# Nanobody substitutions against an EfeO-type cupredoxin-like protein

The target is an EfeO-type cupredoxin-like domain-containing protein from Nitrosomonadales.

Target sequence: MKISLLLLTWAYLGLVTISMTVSAAPNEISREQQARKPITVTIDAFQFQPDEIMIKRGQSIIFINKDEVPHTVTPDKNRHFIPSGIIKGGEQHEVLFESVGVQDYSCDFHPSMRGRVIVK

Starting nanobody, numbered sequentially along the chain: DVQLVESGGGVVQPGGSLRLSCVASGYTSDIFMMGWYRQAPGKEREKVAHILSDGEINYADSAKGRFTISRDESKNTVYLQMNSLRPEDTAAYYCRAITLRGGDDYWGQGTLVTVSS

Co-folded model of the target and the binder:
């Protein structure tokens, strides 16, 4: 049987490439970040559910639109957070809350649809 | 695709009236909302009024009691009747449409309203 020089070069290259890919992925997520469940608010029957929620500064809320019509999550006053824009029926959108305080919001299409995030 | 064409803008004196029209064409069967927005020079665009496909109407506070939005159900046309006009109503007025299933956002080219003596 002929022993090929190709086998020695593949073994050397294979070890180098495998070690480079494994070290990059797991360091970005802390144990405390992984322990936090996603915070959700459901949009259903033209209501935010829950319509009042308390979170810590820098947390996000996932708004899940279960209605067939579009909705928005829009701050009522001052730009305390970046509005969601249009959330199509059956879709969801993540909203980040960075400012401490009471963050009142509504839907642009349905101004009677109101919610509140208390950021501490 | 939806196309929106505004008309009816012009120059009026304070206390005057104008009626704006917005004709929607193209794929109009999926329209969920039509509305009027305005942008004064140097200011951000703001809502004036909208009407939903179920007939629900909403006005901005600045428009309540002076402006009336209406729809011709047989045409894809929305109107804005503007009464008791004030100099601060001077703006470009834009028609907007949002589709239900696509969630697409369409704007017209705008029509200019100038209220001055």
């Amino acid at each position: 049987m002929k022993i090929s020089l190709l086998l020695l070069t593949w073994a050397y290259l294979g070890l180098v490439t495998i070690s480079m890919t494994v070290s990059a992925a797991p360091n970005e997520i802390s144990r405390e970040q992984q322990a936090r469940k996603p915070i959700t608010v459901t949009i259903d029957a033209f209501q935010f559910q829950p319509d009042e929620i308390m979170i810590k500064r820098g947390q996000s809320i996932i708004f899940i639109n279960k209605d067939e019509v579009p909705h928005t999550v829009t701050p009522d006053k001052n730009r305390h957070f970046i509005p969601s824009g249009i959330i199509k029926g059956g879709e969801q959108h993540e909203v980040l809350f960075e400012s401490v305080g009471v963050q009142d919001y509504s839907c642009d299409f349905h101004p009677s649809m109101r919610g509140r995030v208390i950021v501490k | 695709d939806v196309q929106l064409v505004e008309s009816g803008g012009g120059v009026v004196q304070p206390g005057g009236s104008l009626r704006l029209s917005c004709v929607a064409s193209g794929y109009t069967s999926d329209i969920f909302m039509m509305g009027w927005y305005r942008q004064a020079p140097g200011k951000e665009r703001e809502k004036v009024a909208h009407i939903l496909s179920d007939g629900e109407i909403n006005y901005a506070d600045s428009a309540k009691g002076r402006f009336t939005i209406s729809r011709d159900e047989s045409k894809n046309t929305v109107y804005l009747q503007m009464n008791s006009l004030r100099p601060e109503d001077t703006a470009a007025y834009y028609c907007r449409a949002i589709t239900l299933r696509g969630g697409d956002d369409y704007w017209g080219q705008g029509t200019l309203v100038t209220v001055s003596s």

All structures and effects on binding described here are computed predictions, not measurements.

## R96F

Binder R96, in CDR3, only grazes target I86. With phenylalanine here, computed binding goes down sharply, and the starting sequence remains the working design. The mutant cannot be placed reliably on the target. So slight a contact does not explain the loss, though arginine may support the shape of CDR3.

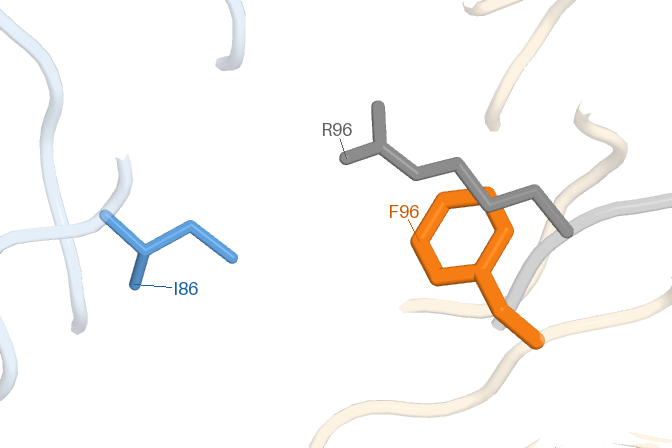
R96F near target I86, with the old side chain in gray, the new one in orange and the target in blue. Only one of the repeated predictions is pictured each time, with dashes for its possible hydrogen bonds; the text counts only contacts that most of the models share.

## I98S and G103T

In CDR3, I98 rests against target I86 and F109, while G103 brushes target I86 and K88. Predicted affinity decreases greatly, and the pair is dropped. No dependable binding mode emerges. Serine would strip hydrophobic bulk from a nonpolar contact and threonine could constrain the loop, but their effects cannot be separated.

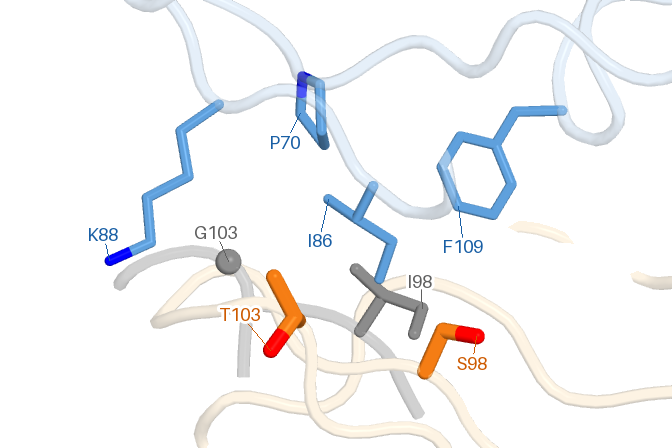
I98S and G103T with target P70, I86, K88 and F109.

## H50S and I98W

H50, in CDR2, lies against target F109 and hydrogen-bonds to its backbone. Binder I98 touches the same residue and target I86. These substitutions are expected to reduce affinity severely and are not kept. The mutant's placement is uncertain. Serine may be too short for the hydrogen bond, tryptophan too large for its space, or both.

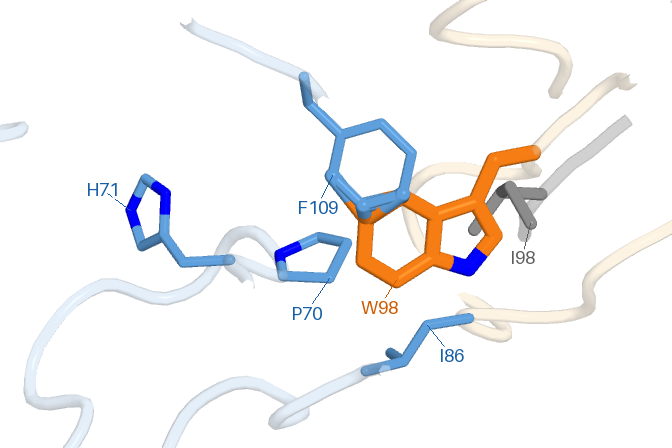
I98W with target P70, H71, I86 and F109.

## N58G

Binder N58, in CDR2, leans on target P111. Computed binding goes down with glycine, so asparagine stays. G58 makes no consistent contact with the target, suggesting that a side chain is needed to reach the proline ring.

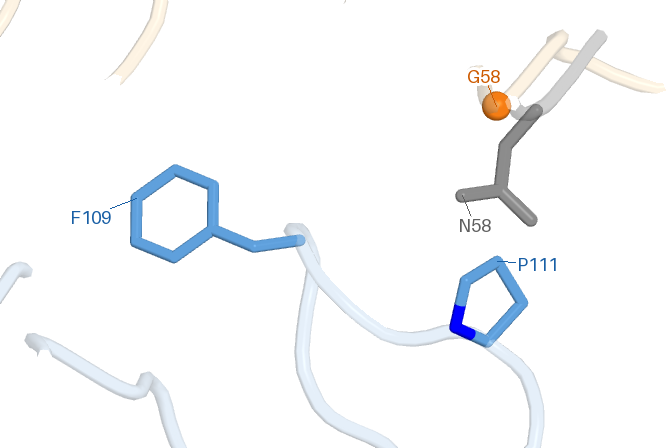
N58G with target F109 and P111.

## G102D and D105S

The backbone of binder G102 hydrogen-bonds to target K88, and binder D105 sits against target I86. Together the substitutions decrease predicted affinity, and both are set aside. D102 keeps the backbone bond but forms no salt bridge with the lysine, while S105 loses steady contact with the target. That loss is a plausible cause, although neither substitution is tested alone.

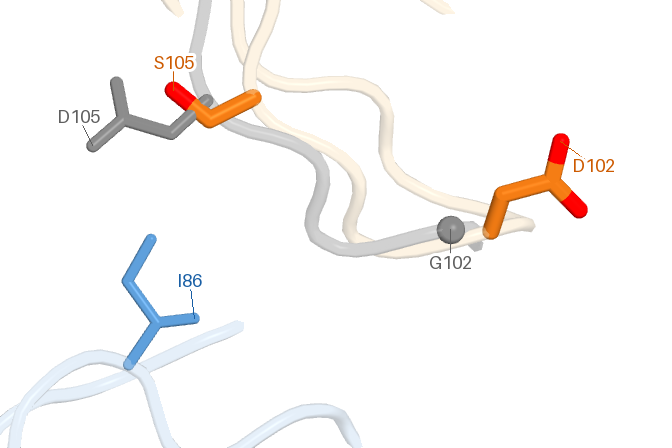
G102D and D105S with target I86.

## G103P

Binder G103 lies just within reach of target I86 and K88. Proline leaves computed binding about level, and the working design is unchanged.

P103 has no lasting contact of its own, but its neighbors rearrange. Binder L100 reaches target P70, and binder D104 meets target I86 and forms a salt bridge with target K88. Binder D105 loses its contact with I86. The gains and losses may roughly cancel.

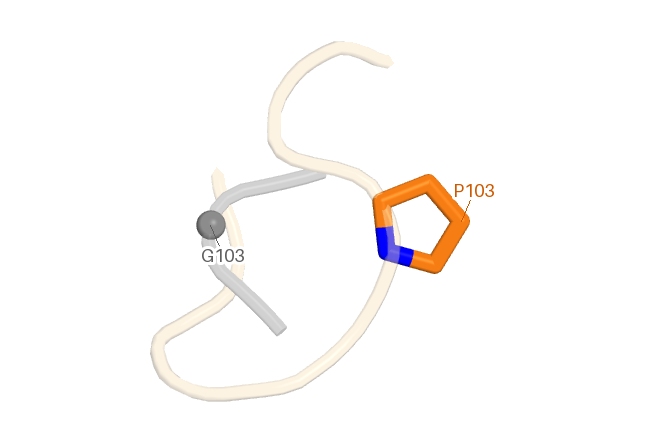
G103P, with the old binder overlaid on the new pose and no target residue near enough to draw.

## N58D

Aspartate replaces the binder asparagine that touches target P111. Predicted affinity is essentially unchanged, and N58 is retained. D58 makes the same contact, so these similarly shaped residues seem interchangeable against the proline despite the added charge.

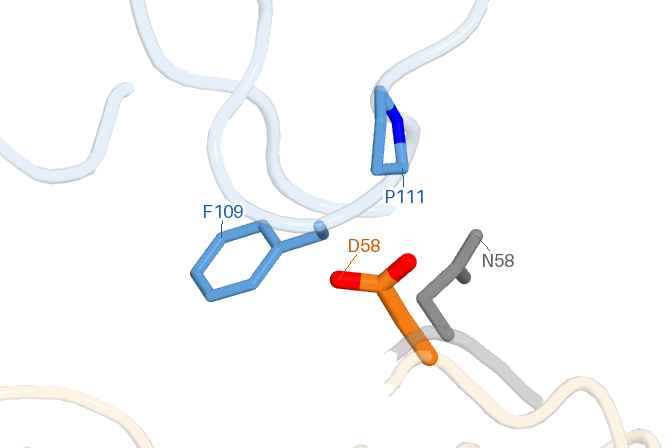
N58D with target F109 and P111.

## F32W

F32, in CDR1, nestles against target V69, P70 and F109. Computed binding goes up with tryptophan, and this mutant becomes the working design. W32 keeps those contacts and also reaches target H110. Its larger ring system probably covers more of this mostly nonpolar patch.

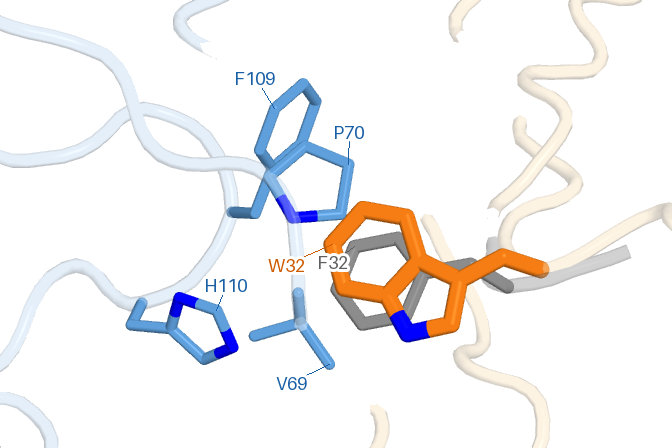
F32W with target V69, P70, F109 and H110.

## G102Q

Binder G102 holds target K88 through a backbone hydrogen bond. Glutamine makes little difference to predicted affinity and is not adopted. Q102 forms the same backbone bond, and its side chain appears to add nothing in this setting.

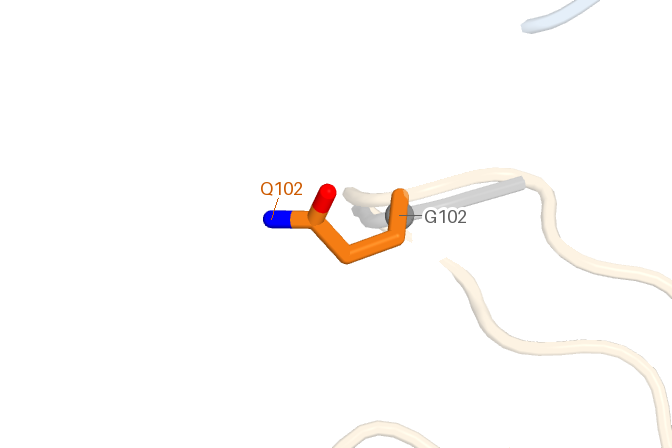
G102Q, with no target residue close enough to be shown.

## N58V and G103A

Binder N58 contacts target P111, while binder G103 has only a glancing contact with the target, at I86 and K88. The pair is expected to enhance affinity, and both substitutions join W32 in the working design.

V58 stays against P111, and A103 now sits firmly against K88. Valine offers a nonpolar surface to the proline ring, while alanine's methyl group may meet the lysine's hydrocarbon stem. Either or both could account for the gain.

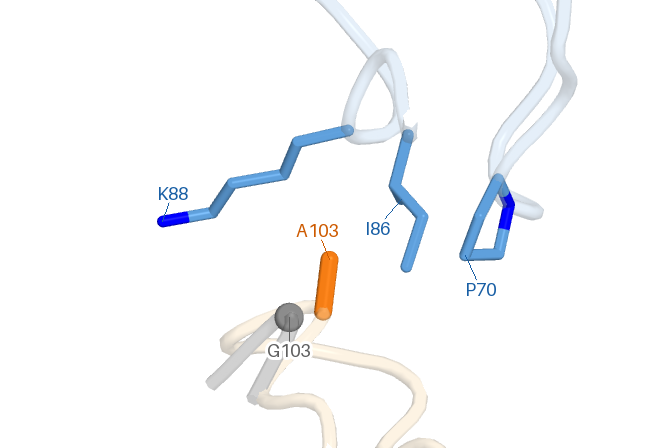
G103A with target P70, I86 and K88.

## I98L

Binder I98 bridges target I86 and F109. Its isomer leucine causes a large decrease in predicted affinity, so isoleucine stays. L98 touches the same residues, but binder M33 loses target F109 and binder D105 loses target I86. Moving the side chain's branch point seems to disturb the surrounding fit, which suggests that hydrophobicity alone is not enough here.

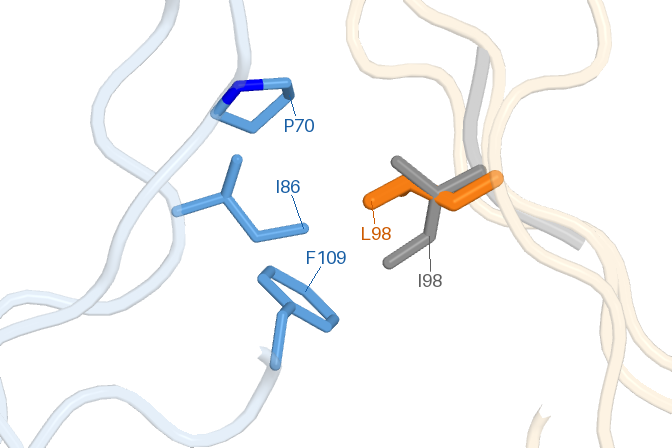
I98L with target P70, I86 and F109.

## W32F and H50V

Binder W32 covers target V69, P70, F109 and H110, and binder H50 both touches F109 and bonds to its backbone. Computed binding goes down steeply, and neither substitution is carried forward. The complex has no well-defined arrangement. Since the starting design accommodates F32, suspicion falls on valine, whose side chain cannot hydrogen-bond, but this mutant does not isolate it.

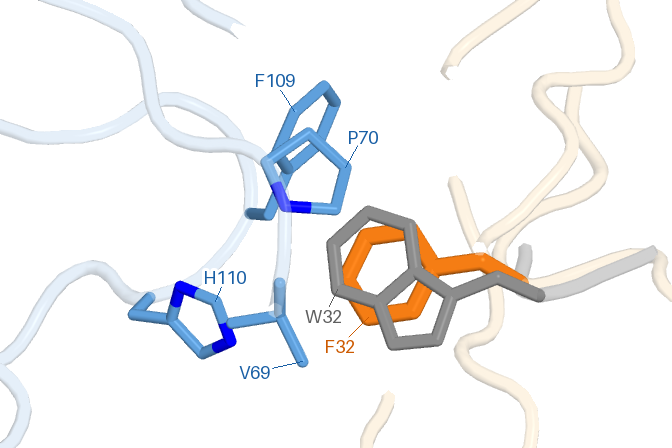
W32F with target V69, P70, F109 and H110.

## V58P

Binder V58 rests on target P111. Proline is expected to reduce affinity greatly, and valine is kept. P58 still touches P111, but the hydrogen bond from binder H50 to the target F109 backbone disappears. Proline's constrained backbone may distort the CDR2 region enough to displace the histidine.

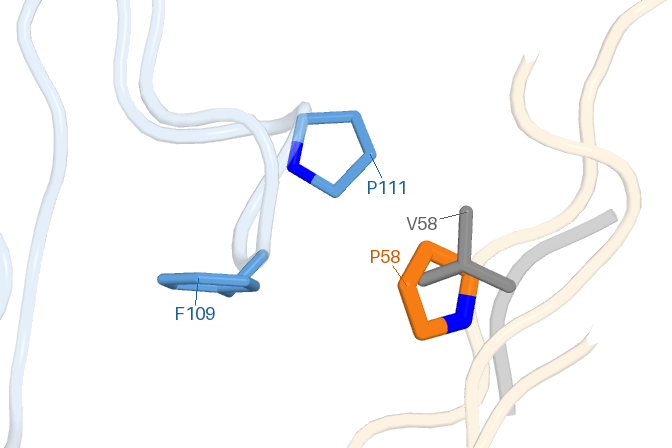
V58P with target F109 and P111.

## H50W and A103M

Binder H50 engages the backbone and surface of target F109, and binder A103 adjoins target K88. Predicted affinity decreases drastically, leaving the working design as it is. No trustworthy placement is found for the mutant. Both replacements are bulkier, so either might crowd the interface, and tryptophan may be unable to reproduce histidine's hydrogen-bond geometry.

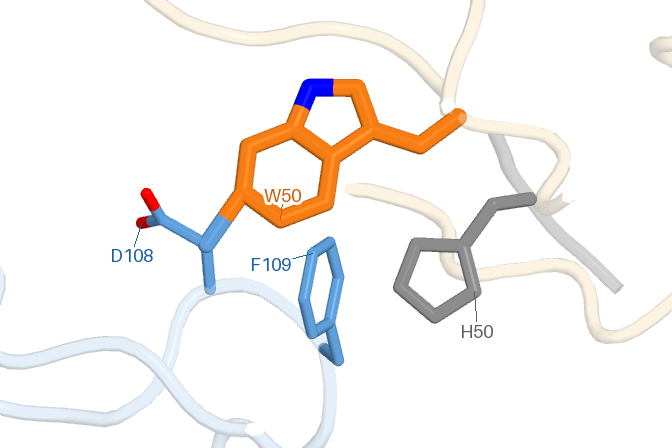
H50W with target D108 and F109.

## G102Q with V58 and A103

In the working design, which now carries W32, V58 and A103, binder G102 only skims target K88. This time glutamine increases predicted affinity, and it is carried forward.

Q102 hydrogen-bonds to K88, a suitable pairing of an amide with a lysine. Earlier, glycine already supplied a bond through its backbone and the same substitution was neutral. Glutamine seems to pay off once that bond is missing.

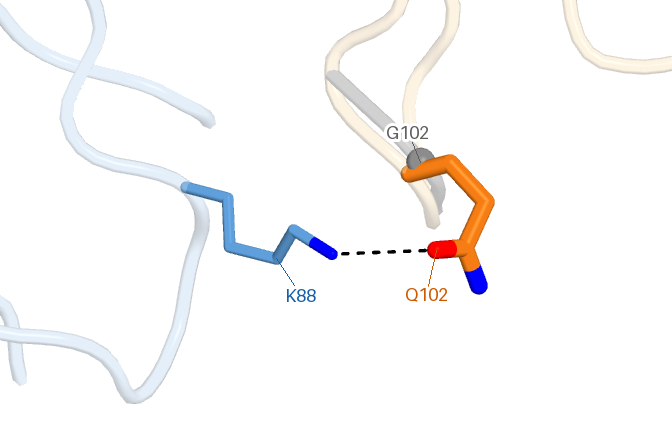
G102Q with target K88.

## L100D and D105M

In CDR3, L100 lies against target V69 and D105 against target I86. Computed binding goes far down, and the pair is discarded. The mutant's position on the target is unresolved. D100 would put a negative charge against a valine and near target E68, while M105 changes both size and charge, so either could be responsible.

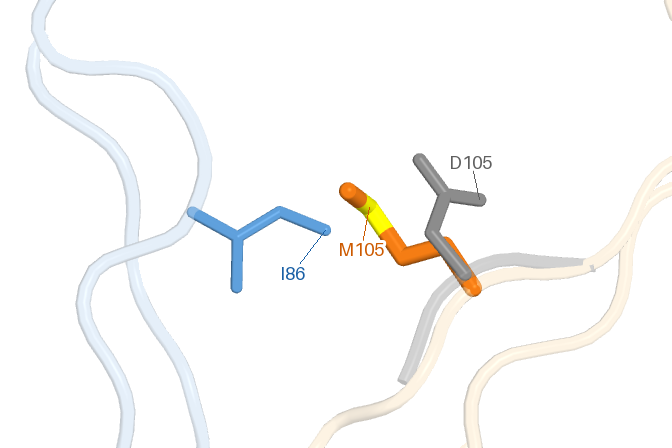
D105M near target I86, with the mutant overlaid on the earlier design's pose.

## L100R

Binder L100 makes a nonpolar contact with target V69. Arginine decreases predicted affinity, so leucine remains. R100 still touches V69 and even adds a salt bridge with target E68, so the contacts alone do not explain the decline. An exposed salt bridge may be worth less than leucine's compact hydrophobic fit.

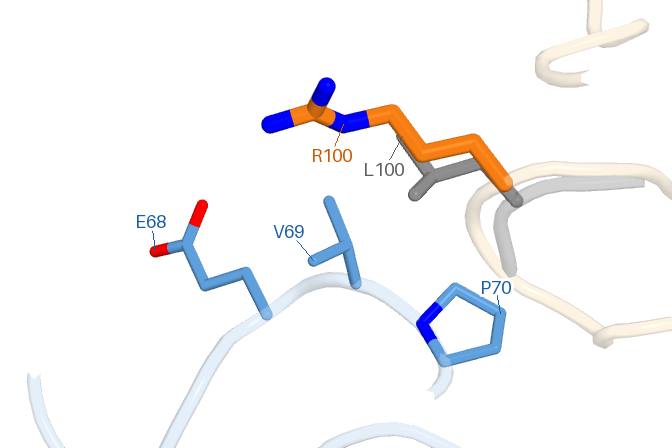
L100R with target E68, V69 and P70.

## V58P with Q102

Binder V58 contacts target P111, now in a design that includes Q102. With proline, computed binding again goes down heavily, and V58 stays. As before, P58 keeps the P111 contact while binder H50 loses its bond to the target F109 backbone. The repeat supports the idea that proline unsettles the local structure.

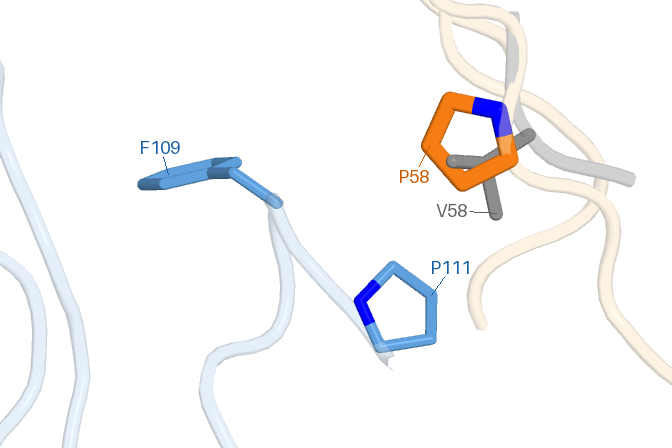
V58P with target F109 and P111.

## The final design

The best design carries F32W, N58V, G102Q and G103A. Its predicted affinity is far higher than that of the start, and its interface is modelled with confidence.

Final sequence: DVQLVESGGGVVQPGGSLRLSCVASGYTSDIWMMGWYRQAPGKEREKVAHILSDGEIVYADSAKGRFTISRDESKNTVYLQMNSLRPEDTAAYYCRAITLRQADDYWGQGTLVTVSS

In this complex, binder A103 also touches target P70, and framework K47 hydrogen-bonds to the backbone of target D108.

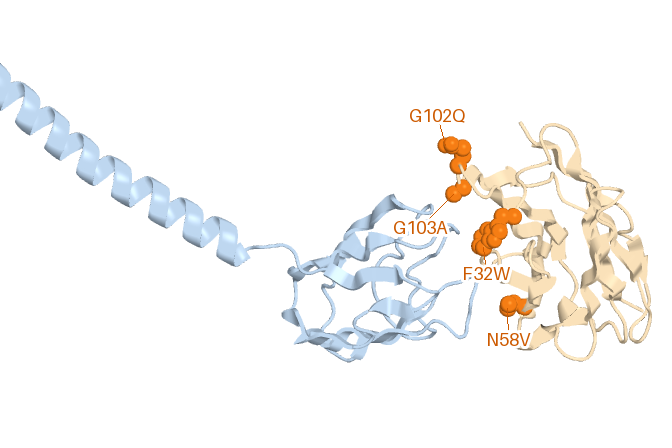
The whole final complex, with the target in pale blue, the binder in pale orange and the side chains that differ from the start as orange spheres.

## What this target wants from a binder

The predictions favor a close, largely nonpolar fit to the target's loops around F109, which binder W32, M33, H50 and I98 all contact. Position 32 does best with a large aromatic that spans from target V69 and P70 to H110. Position 98 favors isoleucine, with even leucine faring much worse. Histidine at 50 looks worth keeping: proline at 58 breaks its backbone hydrogen bond, and every mutant replacing it fares badly, though each carries a second substitution.

Around this center, the predictions favor a modest side chain such as valine at 58 against target P111, and leucine at 100 against target V69. Near target K88 they favor a small alanine at 103, tested together with V58, and a hydrogen-bonding glutamine at 102, whose benefit depends on the rest of the design. R96 and D105, both near target I86, are best retained, although the evidence for D105 comes only from paired substitutions.

The predictions argue against glycine or proline at 58, phenylalanine at 96, reshaping the side chain at 98, and trading the leucine at 100 for a charged residue, even one that gains a salt bridge.